A lone methionine sits beside a valine at the end of a run of acidic side chains, on a mostly helical face of an HI0074-family nucleotidyltransferase substrate binding protein from Prevotellaceae. That face is the site for a designed nanobody. All structures and outcomes here come from computation, and no affinity has been measured.

The target sequence is MTNDSVEPRWHQRLATFRKALARLGEVVELHRTRPLTALEKDGMVQRFEYTQELAWKVLKNYLEYQGEIRLGGSRDTIRQAFAMGIIANTDPWFDMLESRNETSHVYDEDTEEDVIDKIMVTFYPILCELQQSLTDLENKD

The starting nanobody is QVQLQESGGGLVQAGGSLRLSCAASGNSRYLRVIGWYRQAPGKEREFVAAIDIEGNTNYADSVKGRFTISRDNAKNTVYLQMNSLKPEDTAVYYCASSSQKYWGQGTQVTVSS

The two are predicted to dock like this:
Amino acid sequence: MTNDSVEPRWHQRLATFRKALARLGEVVELHRTRPLTALEKDGMVQRFEYTQELAWKVLKNYLEYQGEIRLGGSRDTIRQAFAMGIIANTDPWFDMLESRNETSHVYDEDTEEDVIDKIMVTFYPILCELQQSLTDLENKD
Amino acid sequence: QVQLQESGGGLVQAGGSLRLSCAASGNSRYLRVIGWYRQAPGKEREFVAAIDIEGNTNYADSVKGRFTISRDNAKNTVYLQMNSLKPEDTAVYYCASSSQKYWGQGTQVTVSS
């Protein structure tokens, strides 16, 4: 049996997303063992911002690979991913996009801690769920 | 100021169930997320589960499928339903507020084989 050797673009993006998610996961696990220092909180937020951007972009690459050709941006991508059953709920994904915009200029400790709480309870888990779902799709491809 | 009080610990046989409660009071800023942690003798404290005010949950891999965290916002109380208990679950269980700033006194859970 002859395999095509060319990797789809979304496979390549998924590999990058996995690496970013693993780096975010390191700080998540650290926070589970002790409170983070201020520098570590900044690092978590930075790793989160990078990881969530890769998440919606790999979704976009996957949808384009499946024939979706008119995605206008991250919100359209999230809606289509939900419609196709790739993600279970759009609300936390939209909240994640909003939190990224807020963290770009955050130097208020209370705001940073609120985002970290959301990463710990909601955002990191849904990013992990996406990684698993896309891995399952990659194995069928 | 936040106060957290655990209850519901005890001795139970392997395979059994136990329900822990964490009653919380004080500054609601620190009560948005409440988490359960546990510490066995001679071991580091470890994360078990957390729940936010909207009901989103997160679990340690070691307890997924066996433990369920839930929350009654009207009572400011968080529950940990522990099913299919194993001797490895033996520990003092603590609840903690957002960012782990405030901790309860802990409740002992002992699972006999």

Numbering runs sequentially along each chain, without an antibody scheme. Every mutation is in the nanobody, and each variant is built on and compared with the running best, initially the starting design.

In CDR1, Arg29 forms salt bridges with target Asp110 and Asp114, while in CDR2, Asn56 hydrogen-bonds to target Thr122. What is the predicted binding outcome of Arg29 to Lys with Asn56 to Ser? Impaired binding, with no reliable pose. Lysine keeps the charge but offers fewer hydrogen-bond donors, and serine has a shorter reach, so either could be responsible.

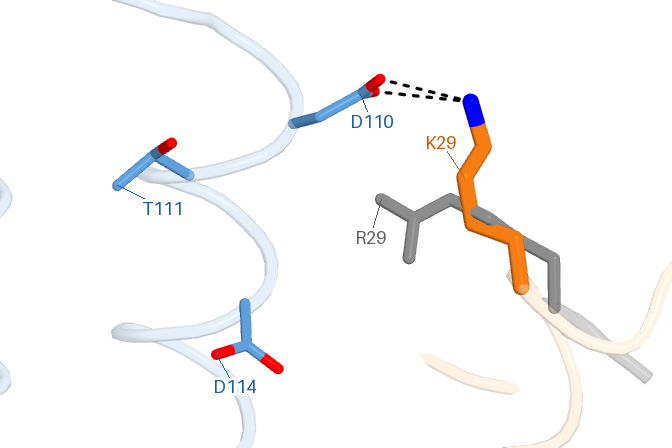
Arg29 to Lys near target Asp110 and Asp114, with the old side chain gray, the new one orange and target residues blue. Throughout, dashed lines are the polar contacts of just the one model drawn; the text follows the consensus of the predictions, so the two can differ.

In CDR2, Asp52 and Asn58 both rest against target Val121, and Asn58 also touches Pro125 and hydrogen-bonds to the Met120 backbone. Do Asp52 to Tyr and Asn58 to Asp weaken predicted binding? Yes, greatly, and no convincing pose emerges. Aspartate cannot donate a hydrogen bond as the amide can, and tyrosine may crowd the valine.

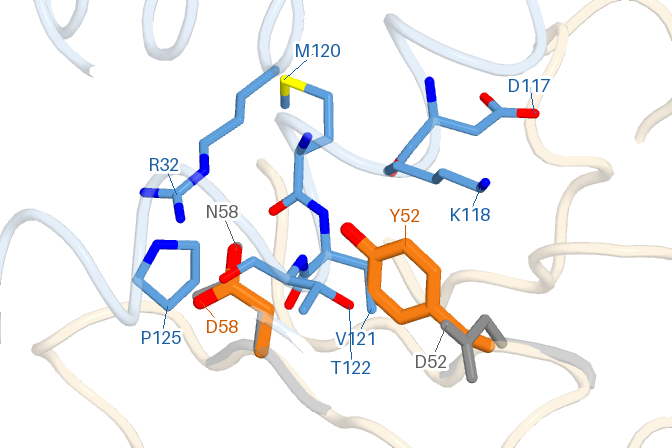
Asp52 to Tyr and Asn58 to Asp, overlaid on the earlier pose near target Met120, Val121 and Pro125.

Beside the salt bridges of Arg29, the nanobody's Arg32 only grazes target Asp114. Will Arg29 to Leu and Arg32 to Asn let the binder engage more strongly? No, far less strongly in the prediction, which finds no dependable pose. Removing two positive charges near an acidic surface probably costs attraction.

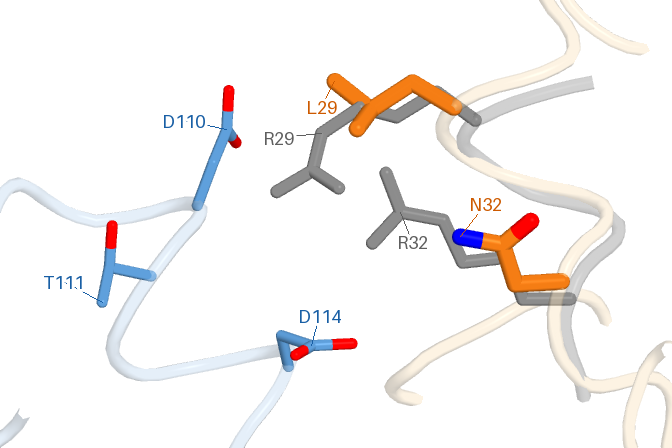
Arg29 to Leu and nanobody Arg32 to Asn near target Asp110 and Asp114.

With Arg29 to Tyr and Asn56 to Thr, replacing the partners of target Asp110 and Thr122, is the variant predicted to hold on as well as before? No, much less well, and its placement is uncertain. Tyrosine cannot form a salt bridge, though the branched threonine may share the blame.

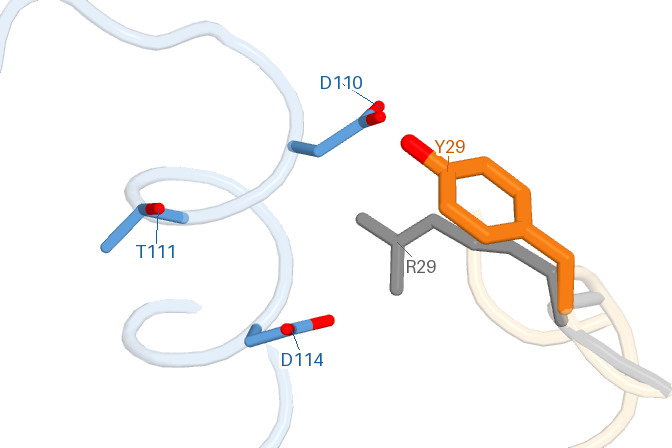
Arg29 to Tyr, overlaid on the earlier pose near target Asp110 and Asp114.

Arg29 reaches the target's aspartates, whereas Ala50 in CDR2 just brushes its Val121. How does predicted binding respond to Arg29 to Ser with Ala50 to Ser? It is severely impaired, with no settled pose. Serine lacks arginine's charge and reach, and a hydroxyl at position 50 probably suits the nonpolar valine poorly.

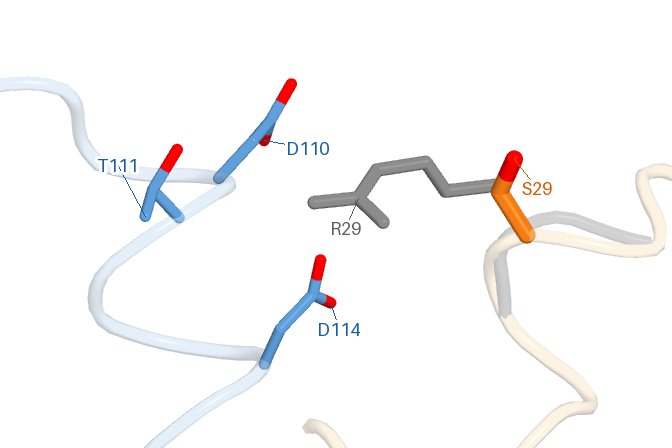
Arg29 to Ser, overlaid on the earlier pose near target Asp110 and Asp114.

In CDR3, Ser98 scarcely meets target Asp117, and Lys101 has no lasting contact. Do Ser98 to Lys and Lys101 to Arg weaken predicted binding? No, they strengthen it greatly, and this variant becomes the running best. Lys98 forms a salt bridge with target Asp114, hydrogen-bonds to the Asp110 backbone and lies against Glu113. Arg101 forms salt bridges with Asp110 and Glu113. Long, positive side chains seem to suit this acidic cluster, though the credit cannot be divided.

Elsewhere, nanobody Tyr30 gains a hydrogen bond to target Asp110, and framework Phe47 pairs backbones with target Arg32. The gain comes despite Arg29 losing its bridge to Asp110, Asn56 its bond to Thr122, and Asn58 its contact with Pro125.

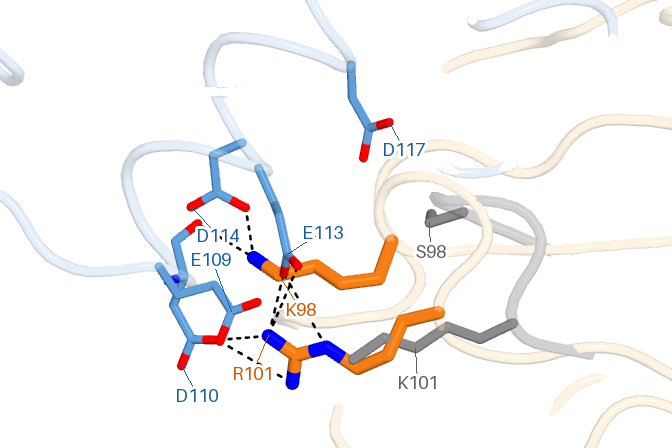
Ser98 to Lys and Lys101 to Arg near target Asp110, Glu113 and Asp114.

Ser99 in CDR3 hydrogen-bonds to target Asp117 and the Glu113 backbone, close to the salt bridges of Arg101. Will Ser99 to Thr and Arg101 to Asn give stronger predicted engagement? No, far weaker. Thr99 keeps the Asp117 bonds and touches target Ile116, but loses the bond to the Glu113 backbone. Asn101 only hydrogen-bonds to Glu113, probably a poor substitute for charge pairing.

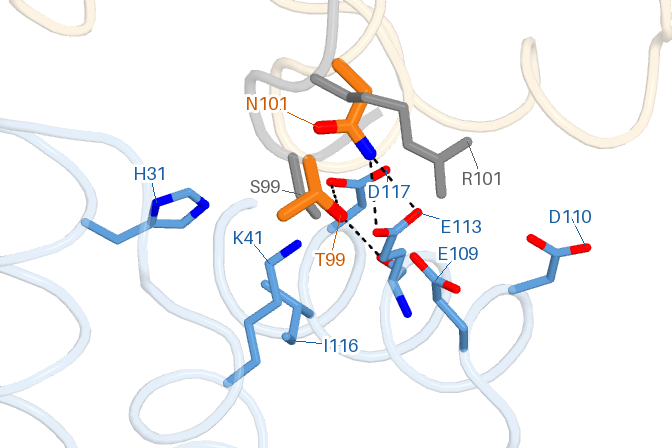
Ser99 to Thr and Arg101 to Asn near target Asp110, Glu113, Ile116 and Asp117.

Arg29 still bridges to target Asp114, and Tyr59 in CDR2 lightly touches target Arg32. With Arg29 to Lys and Tyr59 to Ile, does the variant hold on as well as before? Yes, and the prediction is better still, so both mutations join the running best. Lys29 only skims Asp114 and Ile59 makes no consistent contact, so the contacts do not explain the gain. Lys29 fared worse earlier, but with a different partner mutation and CDR3.

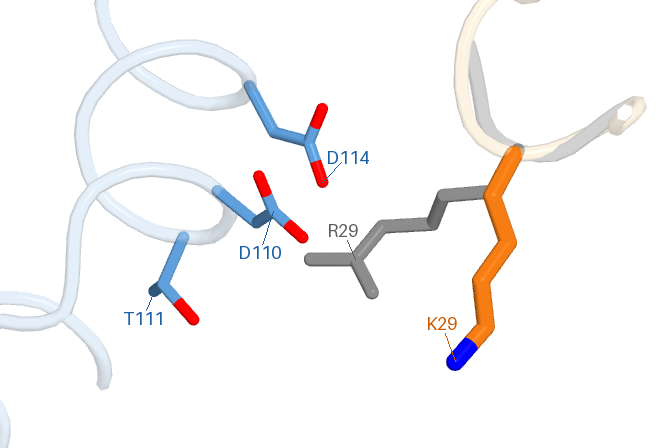
Arg29 to Lys near target Asp110 and Asp114.

Asn56 now sits at the fringe of target Val121 and Thr122, while Arg101 pairs with Asp110 and Glu113. What outcome is expected from Asn56 to His with Arg101 to Val? Heavily impaired binding, without a trustworthy pose. A short, nonpolar valine cannot replace those salt bridges, which is the likelier cause.

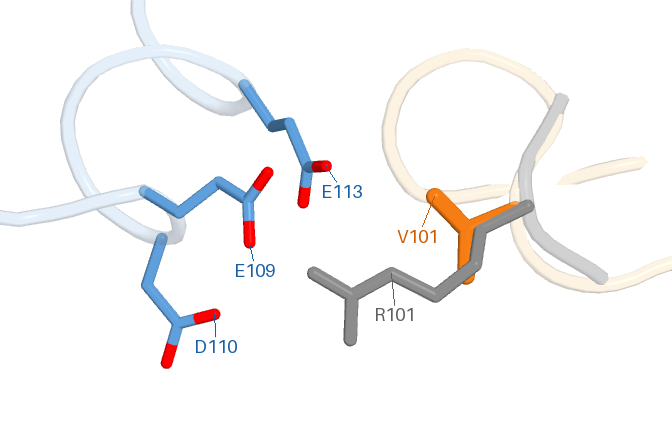
Arg101 to Val near target Asp110 and Glu113.

Thr57 in CDR2 grazes target Val121, and Asn58 bonds to the Met120 backbone. Do Thr57 to Pro and Asn58 to Lys weaken predicted binding? Yes, sharply, leaving no clear pose. Proline may distort the backbone, and lysine may fit badly where a compact amide sat.

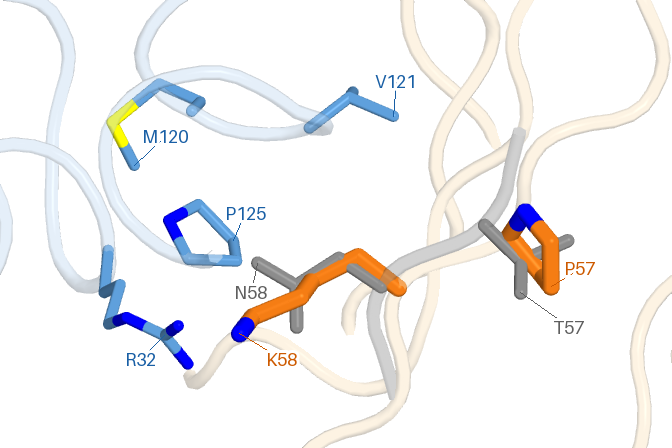
Thr57 to Pro and Asn58 to Lys, overlaid on the earlier pose near target Met120 and Val121.

Lys29 skims target Asp114, and Asp52 barely reaches Val121 and Thr122. Will Lys29 to Arg and Asp52 to Glu let the binder engage more strongly? No, about as strongly by prediction, so neither is kept. Arg29 regains the Asp114 salt bridge, and the longer Glu52 touches Val121 and bonds to Thr122. Nanobody Val33 loses contact with Val121, however, which may offset these additions.

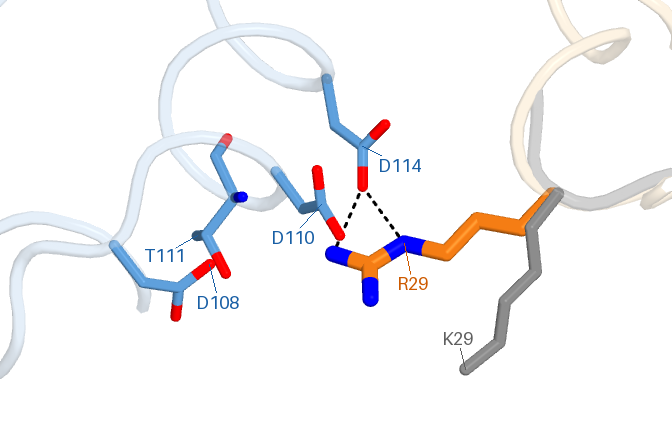
Lys29 to Arg near target Asp110 and Asp114.

Asp52 lies loosely by target Val121, whereas Ser99 is hydrogen-bonded to Glu113 and Asp117. Is the variant with Asp52 to Ser and Ser99 to Tyr predicted to hold on as well? No, far less well, and it finds no convincing placement. An aromatic ring probably cannot fit where serine nestles against the helix.

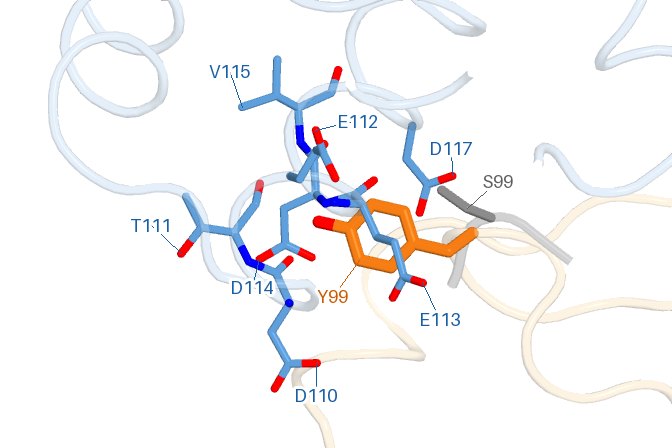
Ser99 to Tyr, overlaid on the earlier pose near target Glu113 and Asp117.

Lys98 bridges to target Asp114, and its CDR3 neighbour Gln100 bonds to the target's His31 backbone and lies against Arg34 and Pro35. What is the modelled outcome of Lys98 to Ser with Gln100 to Asn? Greatly impaired binding, with the pose unresolved. Serine gives up the charge, and the shorter amide may fall short of His31.

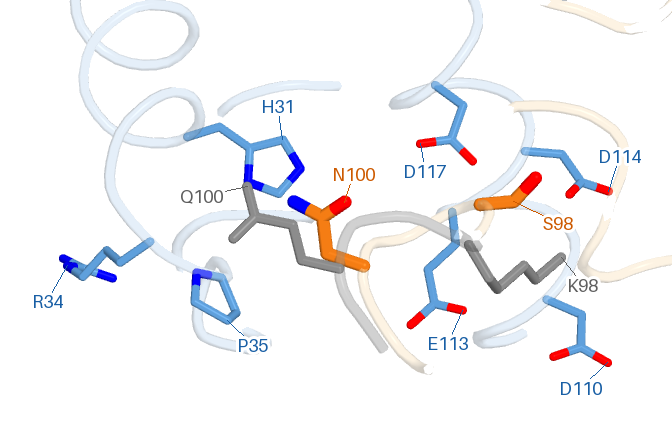
Lys98 to Ser and Gln100 to Asn, overlaid on the earlier pose near target His31, Pro35 and Asp114.

Tyr30 in CDR1 hydrogen-bonds to target Asp110, as Ser99 does to Asp117. Do Tyr30 to Trp and Ser99 to Leu weaken predicted binding? Yes, by a wide margin, and no reliable pose remains. Both mutations trade a hydroxyl for bulk, which plausibly disrupts these polar contacts.

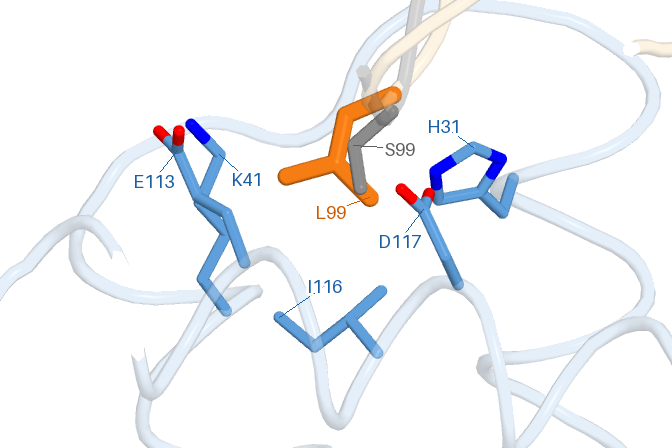
Ser99 to Leu near target Glu113, Ile116 and Asp117.

Ala50 and Thr57 each make only glancing contact with target Val121. Will Ala50 to Ile and Thr57 to Tyr give stronger predicted engagement? Yes, and the running best takes both. Ile50 presses against target Met120 and Val121, while Tyr57 stays peripheral and nanobody Val33 loses its Val121 contact. Better filling of the hydrophobic patch is the likely reason, though isoleucine is not tested alone.

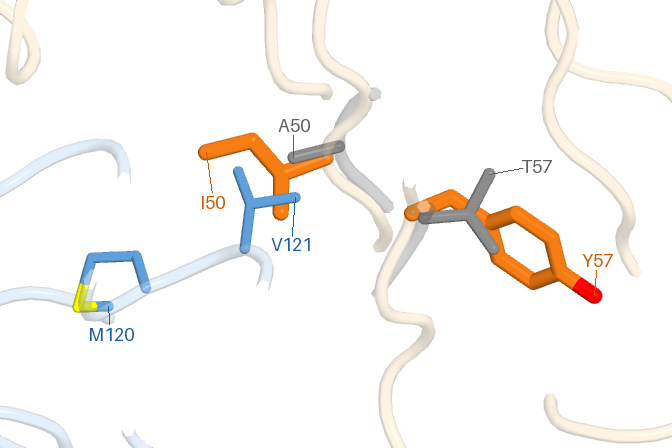
Ala50 to Ile and Thr57 to Tyr near target Met120 and Val121.

Val33 in CDR1 rests on target Asp117, and Arg101 pairs with Asp110 and Glu113. With Val33 to Tyr and Arg101 to Lys, does the variant hold on as well? No, it is predicted to hold far less well. The pose shifts, and neither new residue keeps a stable contact. The ring may displace the nanobody, and lysine may span two carboxylates less readily than arginine.

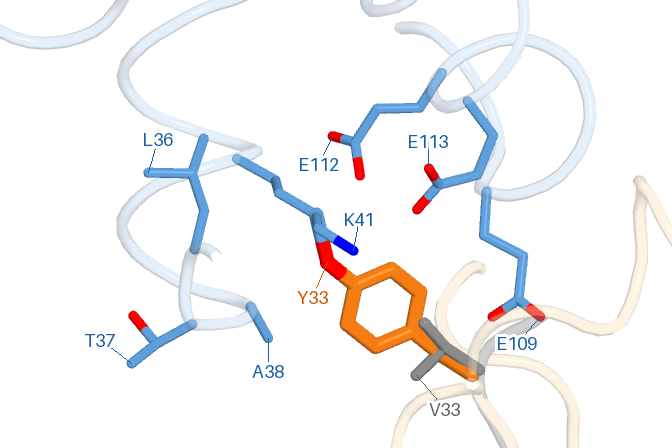
Val33 to Tyr, with the old binder overlaid on the new pose near target Lys41, Glu109 and Glu113.

Lys98 and Ser99 together contact target Asp110, Glu113, Asp114 and Asp117. What is the predicted outcome of Lys98 to Asp with Ser99 to Asp? Severely impaired binding, with no credible pose. The added negative charges are probably repelled by the acidic helix.

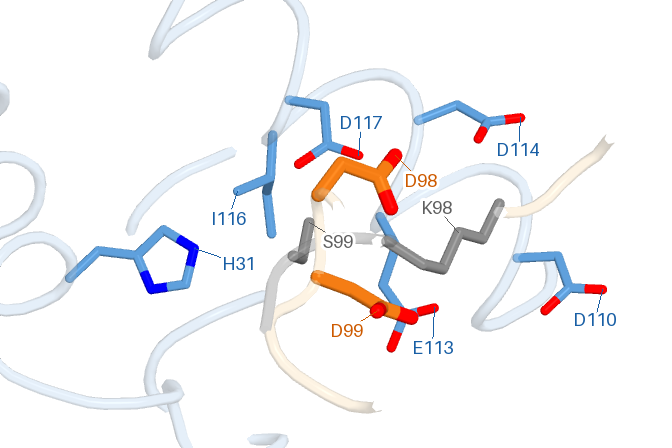
Lys98 to Asp and Ser99 to Asp, overlaid on the earlier pose near target Glu113, Asp114 and Asp117.

The best design overall carries Arg29 to Lys, Ala50 to Ile, Thr57 to Tyr, Tyr59 to Ile, Ser98 to Lys and Lys101 to Arg. It is predicted to bind far better than the start, with a confidently modelled interface.

Its sequence is QVQLQESGGGLVQAGGSLRLSCAASGNSKYLRVIGWYRQAPGKEREFVAIIDIEGNYNIADSVKGRFTISRDNAKNTVYLQMNSLKPEDTAVYYCASKSQRYWGQGTQVTVSS

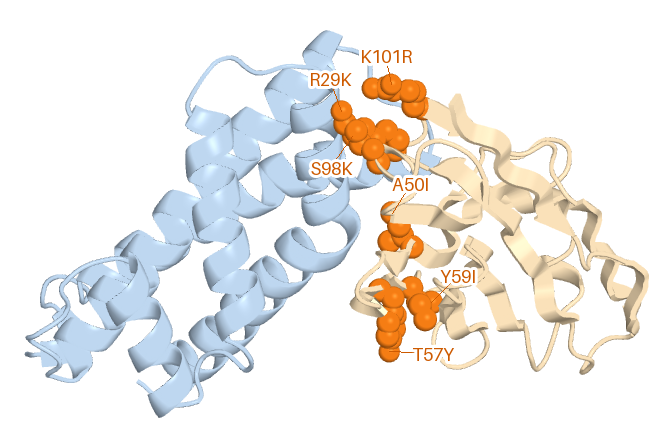
The final complex, with the target pale blue, the nanobody pale orange and side chains that differ from the start as orange spheres.

Against this target, the predictions favor a CDR3 that complements the acidic helix: Lys98 and Arg101 for target Asp110, Glu113 and Asp114, with a small Ser99 between them bonding to Glu113 and Asp117. In CDR1 they favor Tyr30 and a positive residue at 29, where lysine pairs with target Asp110 in the final model, plus a compact Val33 against Asp117. The target's Met120 and Val121 suit a hydrophobic Ile50, with the Asn58 amide bonding to the Met120 backbone. Nanobody Gln100, Phe47 and Glu44 complete the interface at target His31, Arg32 and Thr33, respectively.

Because the mutations come in pairs, each single preference is an inference. Still, the predictions argue against losing positive charge at 29, 98 or 101, placing acids in CDR3, enlarging residues 33 or 99, and replacing the amide at 58 with a charged group.